The target is a bacterial Ig-like domain-containing protein from Brevibacillus reuszeri. The site in question lies mostly on its β-strands, where hydrophobic side chains sit among charged ones.

Target sequence: MKMEKMLVTMLLATILTMGCSNPEPPALTNPSTYGELPSKGTEQDLQVEMSMPKKNYAAGTEKVSIEVKNHGSVQLLYGLAYQVEKREQGTWYAVPFQPNTAFVDIGIIVEPNHIRDEEMNLKMLDYPMTNGEYRIIKSFYLKGRELTLATYFTIGGETNANP

Starting minibinder, 69 residues long: MIRIKEYEEIIGDEFYIILDIKVDTPKVSIPYYRALMGGPLSEYNTPEKREKLRRQAREYAEEERKRYE

Predicted structure:
């Protein structure tokens, strides 16, 4: 009589059903076209740093903030467009924007030794910003040259250890 | 306090609306930047196209004011 083997089988089925109750986010399907990206870079007289004053965000966060700093000797030119990527199993994937999202075609100029603060509205993304590692990607331009930087943050790394 | 000055300018063969944006702050690195909207003069060659661009510039300026209130 093998009652113990039937009991183990029943427990395994119970565990599987309990694990299926959480909805999974849509899978990200577009691998990044970038490799590792720096947060500070130099291209000729251009010297740029992207940073985030806060790098760890709670689940459900609707906005993140970055700083763009011009450490160079020339005017820094860039636009409002940005990309968001999420790291999945060692690979970066593009996080899609909501359908029909367009950035206003605005050029930003930041003078040498000045900064610009920028807020990113995560509700523009067609993705439930689940726990994980993320990066904001922006490109900067000088005389037909392009400098691409990222700044890195996490969602869900901050627990309720601070209630 | 945020201060925004609006200009219209032709630079080469391009038409721009320029917002000169300065933020008073105790920070060592003072936020000061310009926002440029426009492009080739041929794409902004009617009053209607220029007025649409002015509306976009003023919407952007209002959003910037809200960020620094």
């Amino acid at each position: 009589m093998k009652m113990e083997k039937m009991l183990v089988t029943m427990l395994l089925a119970t565990i599987l059903t309990m694990g299926c109750s959480n909805p999974e986010p849509p899978a990200l399907t577009n691998p990044s076209t970038y490799g590792e990206l720096p947060s500070k870079g130099t291209e000729q007289d251009l010297q740029v740093e992207m940073s985030m004053p806060k790098k760890n965000y709670a689940a459900g966060t609707e906005k993140v903030s970055i700083e763009v700093k011009n450490h160079g000797s020339v005017q820094l030119l860039y636009g409002l467009a940005y990309q968001v990527e999420k790291r999945e199993q060692g690979t970066w994937y593009a996080v899609p924007f909501q359908p029909n999202t367009a950035f206003v075609d605005i050029g930003i100029i930041v003078e040498p030794n000045h900064i610009r603060d920028e807020e990113m509205n995560l509700k523009m993304l067609d993705y439930p910003m689940t726990n994980g590692e993320y990066r904001i990607i922006k490109s900067f331009y000088l005389k037909g040259r392009e400098l691409t930087l990222a700044t890195y943050f996490t969602i869900g790394g901050e627990t309720n250890a601070n209630p | 306090m945020i201060r925004i000055k609006e200009y219209e300018e032709i630079i080469g063969d391009e038409f721009y609306i320029i917002l000169d944006i300065k933020v008073d702050t105790p920070k060592v690195s003072i936020p000061y930047y310009r926002a440029l909207m426009g492009g080739p003069l041929s794409e902004y060659n009617t009053p209607e196209k220029r007025e649409k661009l002015r509306r976009q510039a003023r919407e952007y300026a209002e959003e910037e004011r809200k960020r620094y209130e």

In the starting design, the binder's third strand ran along target Gly107 to Glu111, the loop before it lay by target Ile115, and its helix reached target Ile106 and the stretch from Arg116 to Glu119. All structures and binding effects described here were computed, not measured. Each design was made from, and compared with, the best one so far, called the reference.

## Design 1: Arg67→Glu

Arg67, on the binder's helix, hydrogen-bonded to the backbone of target Asp117 and leaned on Glu119, while sitting near the target's positive Arg116. With glutamate in its place, predicted binding was sharply reduced, and the binder could not be placed reliably. Reversing the charge might have eased repulsion from Arg116, but probably set the side chain against the two acidic residues.

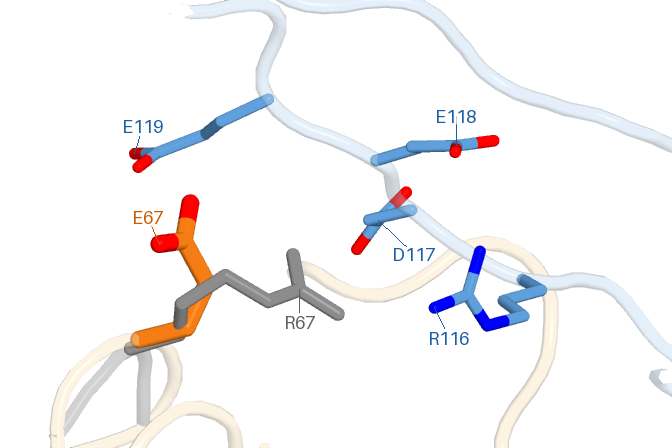
Arg67→Glu overlaid on the earlier pose, with the old side chain gray, the new one orange and target Arg116 to Glu119 blue. The close-ups each come from a single predicted structure, whose polar contacts are dashed; the text follows the consensus of the predictions, so the two can differ.

## Design 2: Tyr33→Arg

From the binder's third strand, Tyr33 rested against target Ile108, Val110 and Arg116. The arginine version was expected to be a much weaker binder and had no dependable pose. A positive charge likely suited neither the hydrophobic pair nor the target's own arginine.

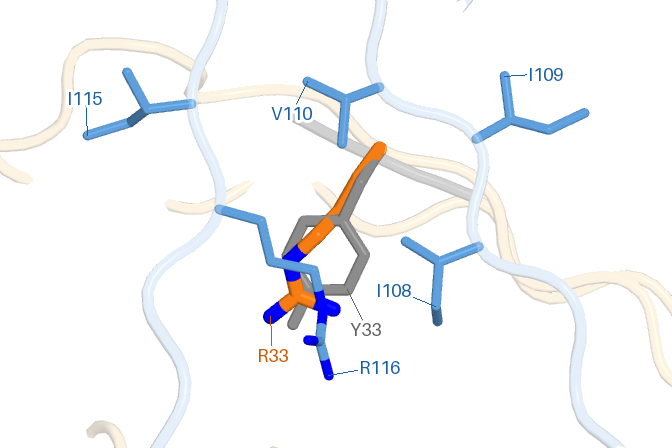
Tyr33→Arg overlaid on the earlier pose, near target Ile108, Val110 and Arg116.

## Design 3: Ile30→Tyr and Tyr33→Leu

Binder loop residue Ile30 only grazed target His114 and Ile115, while Tyr33 covered the patch around target Ile108. Together these swaps reduced predicted binding and left the binder's placement uncertain. Leucine may have covered too little of the patch, or tyrosine may have fitted the loop poorly.

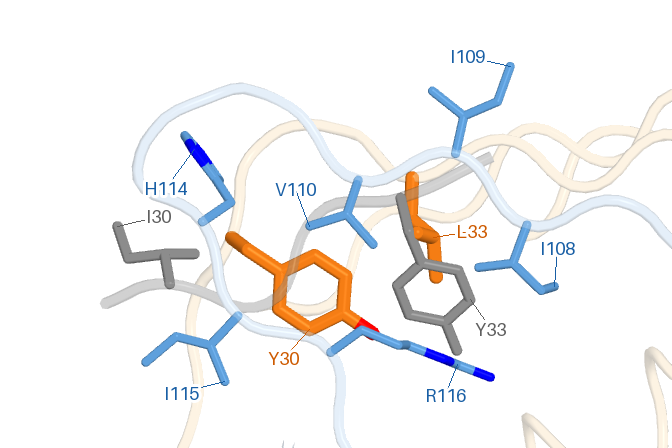
Tyr33→Leu and Ile30→Tyr beside target Ile108, Val110, His114 and Ile115.

## Design 4: Lys27→Met

Lys27, in the binder's loop, formed a salt bridge with target Glu67. Predicted binding was essentially unchanged by methionine, and the swap was not kept. The new side chain merely brushed Glu67, suggesting that the salt bridge had added little.

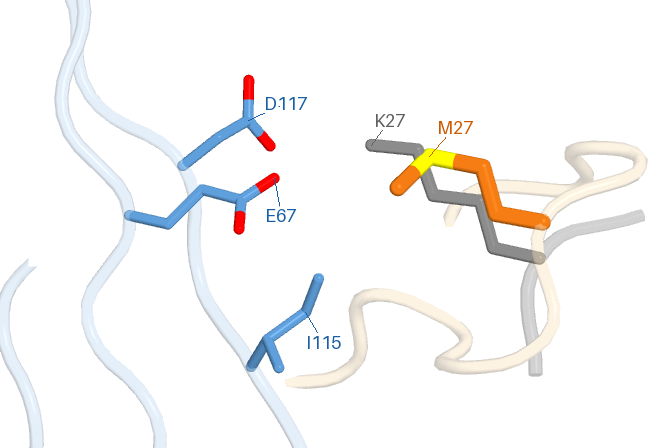
Lys27→Met near target Glu67, Ile115 and Asp117.

## Design 5: Arg67→Asn

This swap put a short, neutral side chain where binder Arg67 had reached target Asp117 and Glu119. A far weaker binder was expected, and no reliable complex emerged. Since asparagine and glutamate both fared badly, added negative charge could not be the whole explanation. Arginine's reach or positive charge probably mattered in itself.

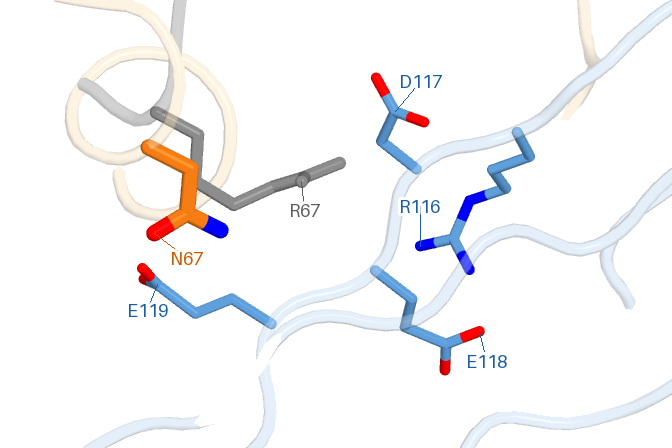
Arg67→Asn beside target Arg116 to Glu119.

## Design 6: Tyr32→Gln and Ala35→Ser

On the binder's strand, Tyr32 lay against target Glu111 and His114, and Ala35 lightly touched target Ile106, Gly107 and Ile108. Predicted binding fell steeply. There was no trustworthy pose to inspect, and the cause could have been the lost ring, the added hydroxyl or both.

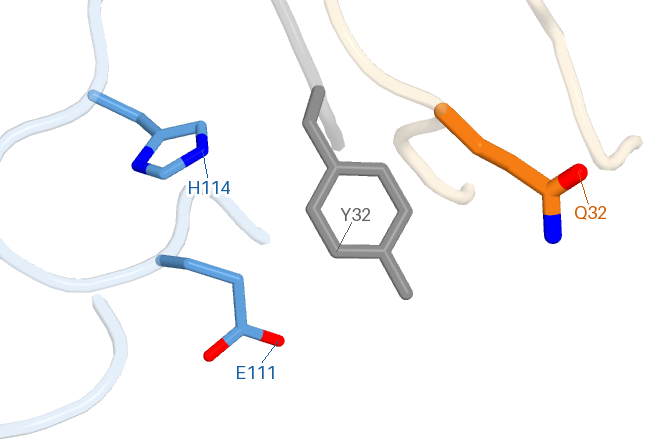
Tyr32→Gln with target Glu111 and His114.

## Design 7: Tyr33→Trp

Binder Tyr33, in contact with target Ile108, Val110 and Arg116, was exchanged for a larger aromatic residue. Predicted binding improved, and this design became the reference. Tryptophan lay against Ile108 and Arg116, where its broad ring system plausibly covered more of the hydrophobic side chain and offered a better face to the arginine.

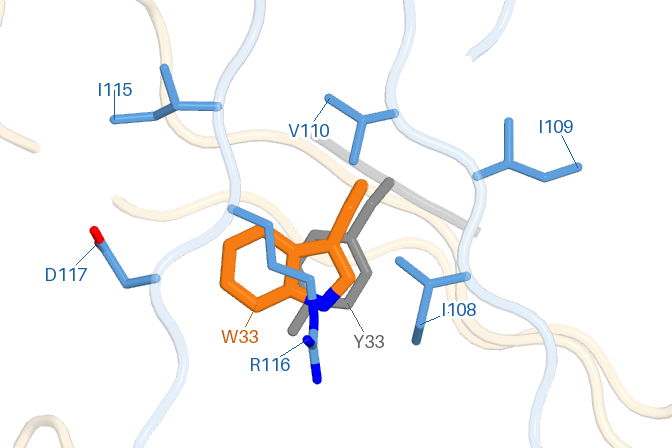
Tyr33→Trp among target Ile108, Val110 and Arg116.

## Design 8: Trp33→Ile

Isoleucine replaced the binder's new tryptophan, which sat on target Ile108 and Arg116. The result was expected to be a much weaker binder, with no well-defined pose. Hydrophobicity alone was apparently not enough here, as a short, branched side chain cannot supply a ring's flat surface.

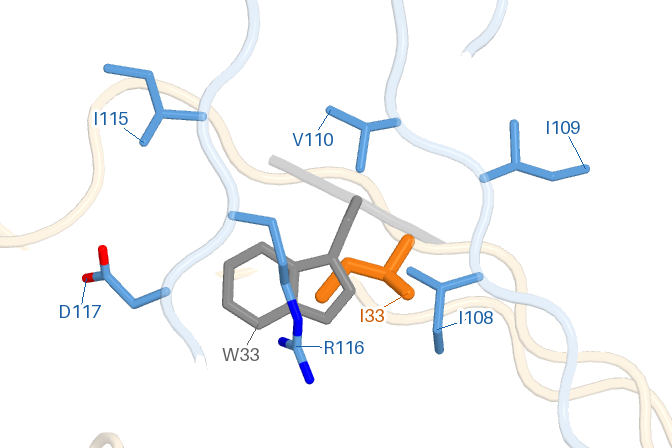
Trp33→Ile among target Ile108, Val110 and Arg116.

## Design 9: Arg34→Lys

Binder Arg34 paired backbone to backbone with target Ile109, pressed against that residue, and made a salt bridge with target Glu111. The lysine design was expected to be a stronger binder and became the reference, carrying Trp33 with it. Lysine kept the hydrogen bond and salt bridge but lost the packing on Ile109, so the contacts did not explain the gain.

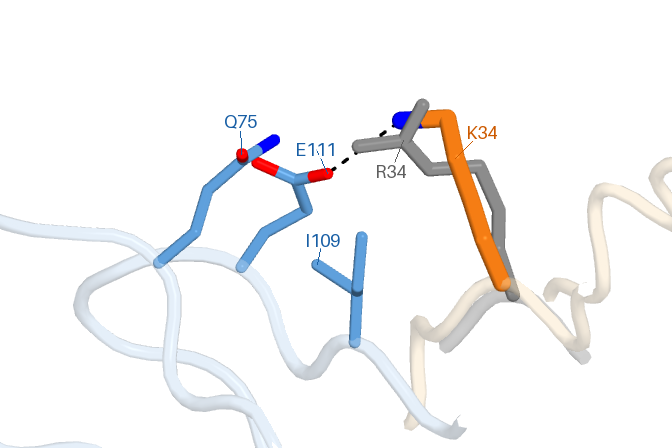
Arg34→Lys near target Gln75, Ile109 and Glu111.

## Design 10: Ala35→Ser

Binder Ala35, with its light touch on target Ile106 to Ile108, was now changed alone. Predicted binding was greatly reduced. Serine made the same faint contacts, while binder Lys34 lost its salt bridge to target Glu111 and binder Glu64 gained one to target Arg116. A hydroxyl may be costly in such hydrophobic surroundings, which could also have contributed to the result of design 6.

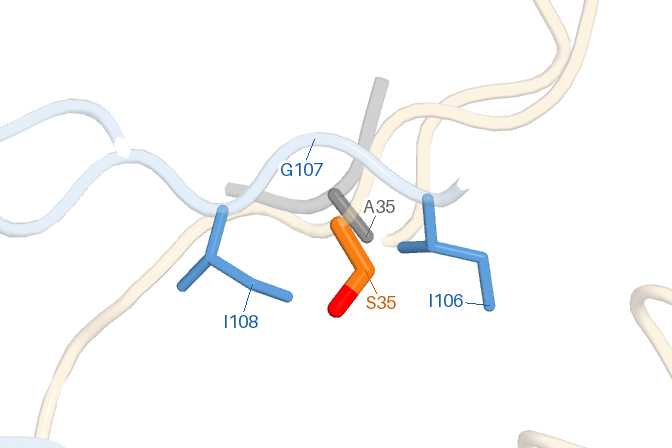
Ala35→Ser beside target Ile106, Gly107 and Ile108.

## Design 11: Tyr60→Val

Tyr60, on the binder's helix, rested on target Ile106 and hydrogen-bonded to target Arg116. Valine left predicted binding about level, and the reference kept its tyrosine. The smaller residue scarcely reached Ile106, implying that neither the ring nor its hydrogen bond was essential.

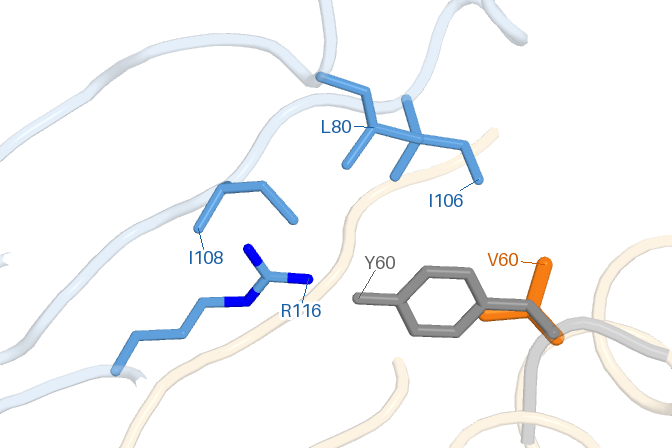
Tyr60→Val near target Leu80, Ile106, Ile108 and Arg116.

## Design 12: Lys27→Tyr and Tyr32→Trp

In the reference, binder Lys27 made salt bridges with target Glu67 and Asp117. Binder Tyr32 touched target Glu111 and His114 and shared a backbone hydrogen bond with Ile115. Changing both cut predicted binding severely. Trp32 retained the same partners, whereas Tyr27 found no lasting contact. The lost bridges or the extra bulk might have been responsible, although methionine had earlier been tolerated at position 27 without a salt bridge.

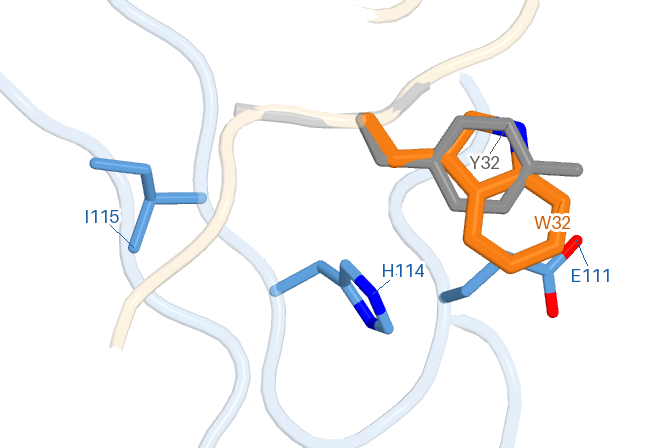
Tyr32→Trp with target Glu111, His114 and Ile115.

## Design 13: Tyr60→Arg

Arginine took the place of binder Tyr60, next to target Ile106 and Arg116. This design was expected to bind far more weakly. Arg60 only skimmed target Leu80 and Ile106. Binder Ile30 also lost its hold on target His114 and Ile115, and binder Lys34 its salt bridge. Given that valine was tolerated, the likely problem was a positive charge beside hydrophobic residues and another arginine.

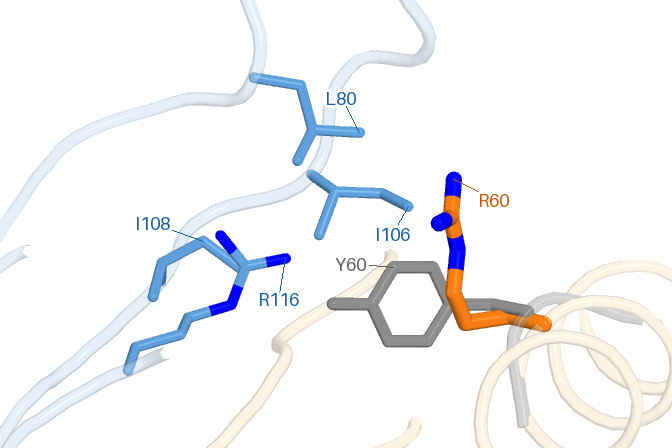
Tyr60→Arg near target Leu80, Ile106, Ile108 and Arg116.

## Design 14: Leu36→Phe

Leu36, on the binder's strand, shared a backbone hydrogen bond with target Gly107 and leaned on Ile109. Predicted binding hardly moved, so leucine stayed. Phenylalanine preserved the hydrogen bond and spread across target Leu77 and Gly107 to Ile109, but the wider contact brought no evident benefit.

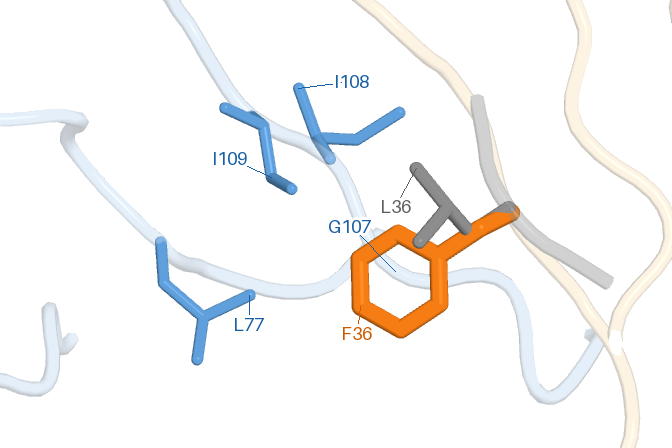
Leu36→Phe beside target Leu77 and Gly107 to Ile109.

## Design 15: Ile30→Tyr and Lys34→Met

Binder Ile30 rested on target His114 and bonded to the backbone of Ile115, while binder Lys34 engaged target Ile109 and Glu111. The double swap strongly reduced predicted binding. Tyr30 lost the backbone bond and made only glancing contact. Met34 kept its own backbone bond and lay against Ile109, but could not form the salt bridge. Either loss may have mattered.

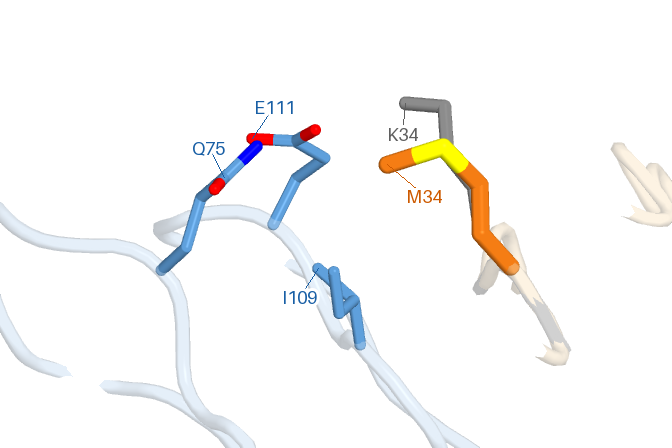
Lys34→Met near target Gln75, Ile109 and Glu111.

## Design 16: Pro31→Tyr and Leu36→Phe

Pro31, in the binder's loop, sat on target Ile115, and binder Leu36 met target Gly107 and Ile109. Predicted binding improved, and both swaps joined Trp33 and Lys34 in the reference.

Tyr31 hydrogen-bonded to target Glu67 and lay against Glu67, Ile115 and Asp117, while Phe36 again reached target Leu77. Nearby packing shifted, and binder Arg67 gained a salt bridge with target Asp117. Because Phe36 alone had made little difference, the gain probably came from tyrosine's longer reach and hydroxyl, possibly in cooperation with Phe36.

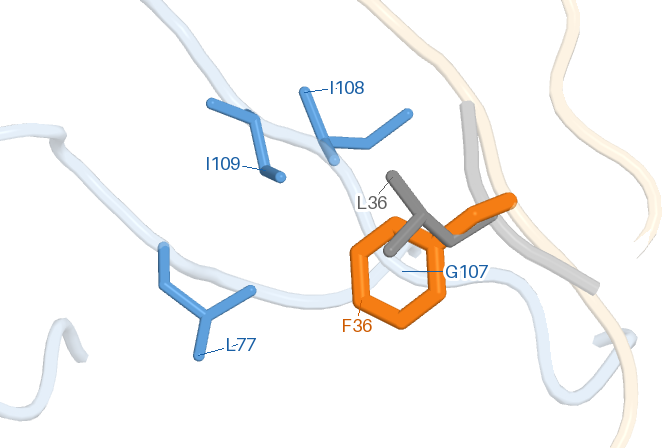
Leu36→Phe with target Leu77, Gly107, Ile108 and Ile109.

## Design 17: Glu64→Trp

Glu64, on the binder's helix, made only marginal contact with target Arg116 in this reference. With tryptophan there, a much weaker binder was expected. The ring settled against target Asp117, and binder Arg67 lost its hydrogen bond to that residue's backbone. The bulky newcomer may have displaced a more useful interaction.

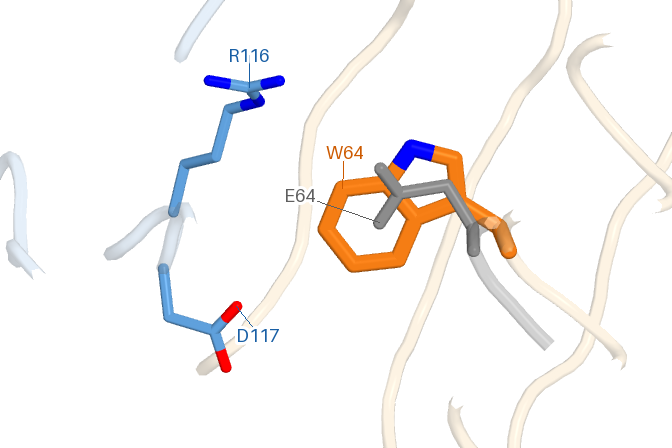
Glu64→Trp beside target Arg116 and Asp117.

## Design 18: Lys34→Ile

By now, the steady contact of binder Lys34 was its backbone hydrogen bond with target Ile109. Isoleucine lowered predicted binding drastically and left the pose unresolved. That bond alone did not explain the drop, since isoleucine can make it too. A branched side chain may have fitted badly, or lysine's attraction to target Glu111 may still have counted.

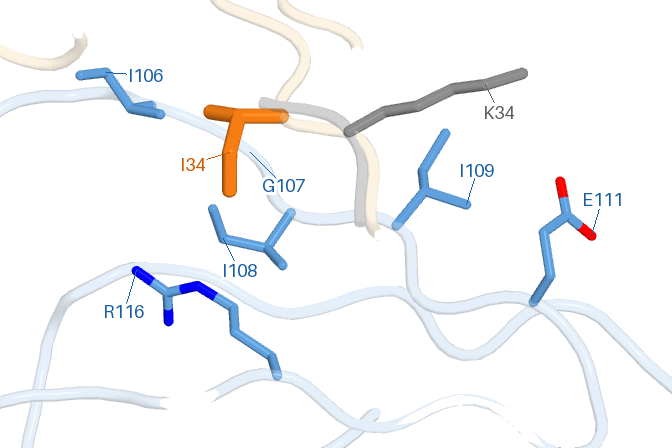
Lys34→Ile overlaid on the earlier pose, near target Ile109 and Glu111.

## Design 19: Trp33→Tyr and Phe36→Leu

Two binder positions returned to their starting residues: Trp33, which touched target Ile108 and Arg116, and Phe36, which covered target Leu77 and Gly107 to Ile109. Predicted binding was heavily reduced. Tyr33 met target Val110 and Arg116, Leu36 no longer reached Leu77, and neither lay against Ile108. Binder Tyr31 also lost its packing on target Glu67. The earlier single swaps suggested that losing tryptophan mattered more, though this pair could not establish it.

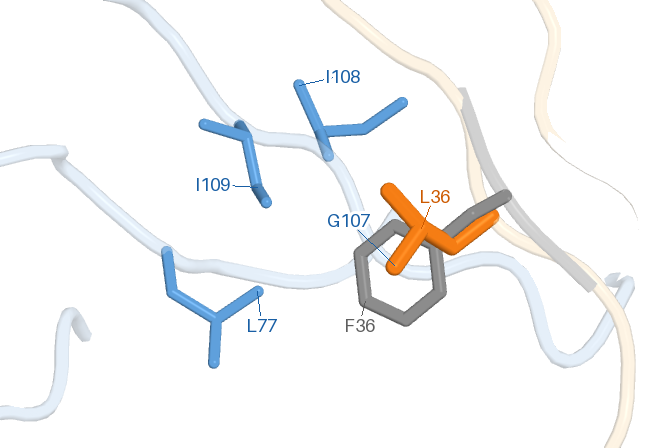
Phe36→Leu beside target Leu77 and Gly107 to Ile109.

## What this target wants from a binder

The best overall was design 16, carrying Pro31→Tyr, Tyr33→Trp, Arg34→Lys and Leu36→Phe. It was expected to be a much stronger binder than the starting design, and its interface was modelled with confidence.

Final sequence: MIRIKEYEEIIGDEFYIILDIKVDTPKVSIYYWKAFMGGPLSEYNTPEKREKLRRQAREYAEEERKRYE

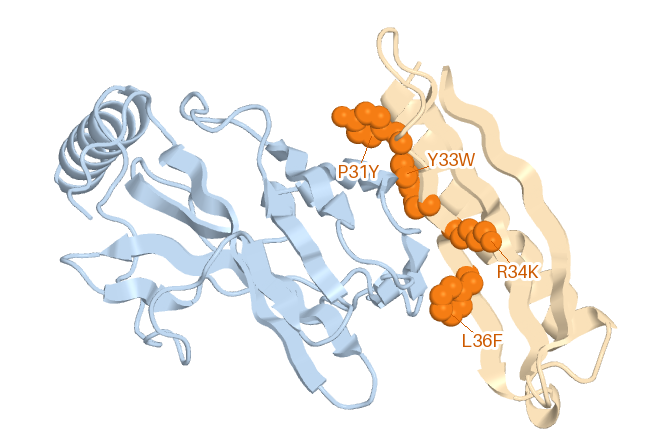
The final complex, with the target pale blue, the binder pale orange and side chains that differ from the start as orange spheres.

The predictions favored a binder whose loop and strand paired with the target's backbone: binder positions 30 and 32 with target Ile115, 34 with Ile109, and 36 with Gly107. On that frame, they preferred a broad aromatic at 33, tryptophan above tyrosine, against target Ile108 and Arg116, and lysine at 34. Tyrosine at 31, reaching target Glu67, was favored alongside phenylalanine at 36. On the binder's helix, they favored keeping the long, positive Arg67 by target Asp117 and Glu119.

The binder tolerated methionine at 27 and valine at 60. The predictions argued against arginine at 33 or 60, isoleucine at 33 or 34, serine in place of the small, nonpolar Ala35, tryptophan at 64, and glutamate or asparagine at 67. Ile30 and Tyr32 also looked worth keeping, though they were only ever changed alongside another residue.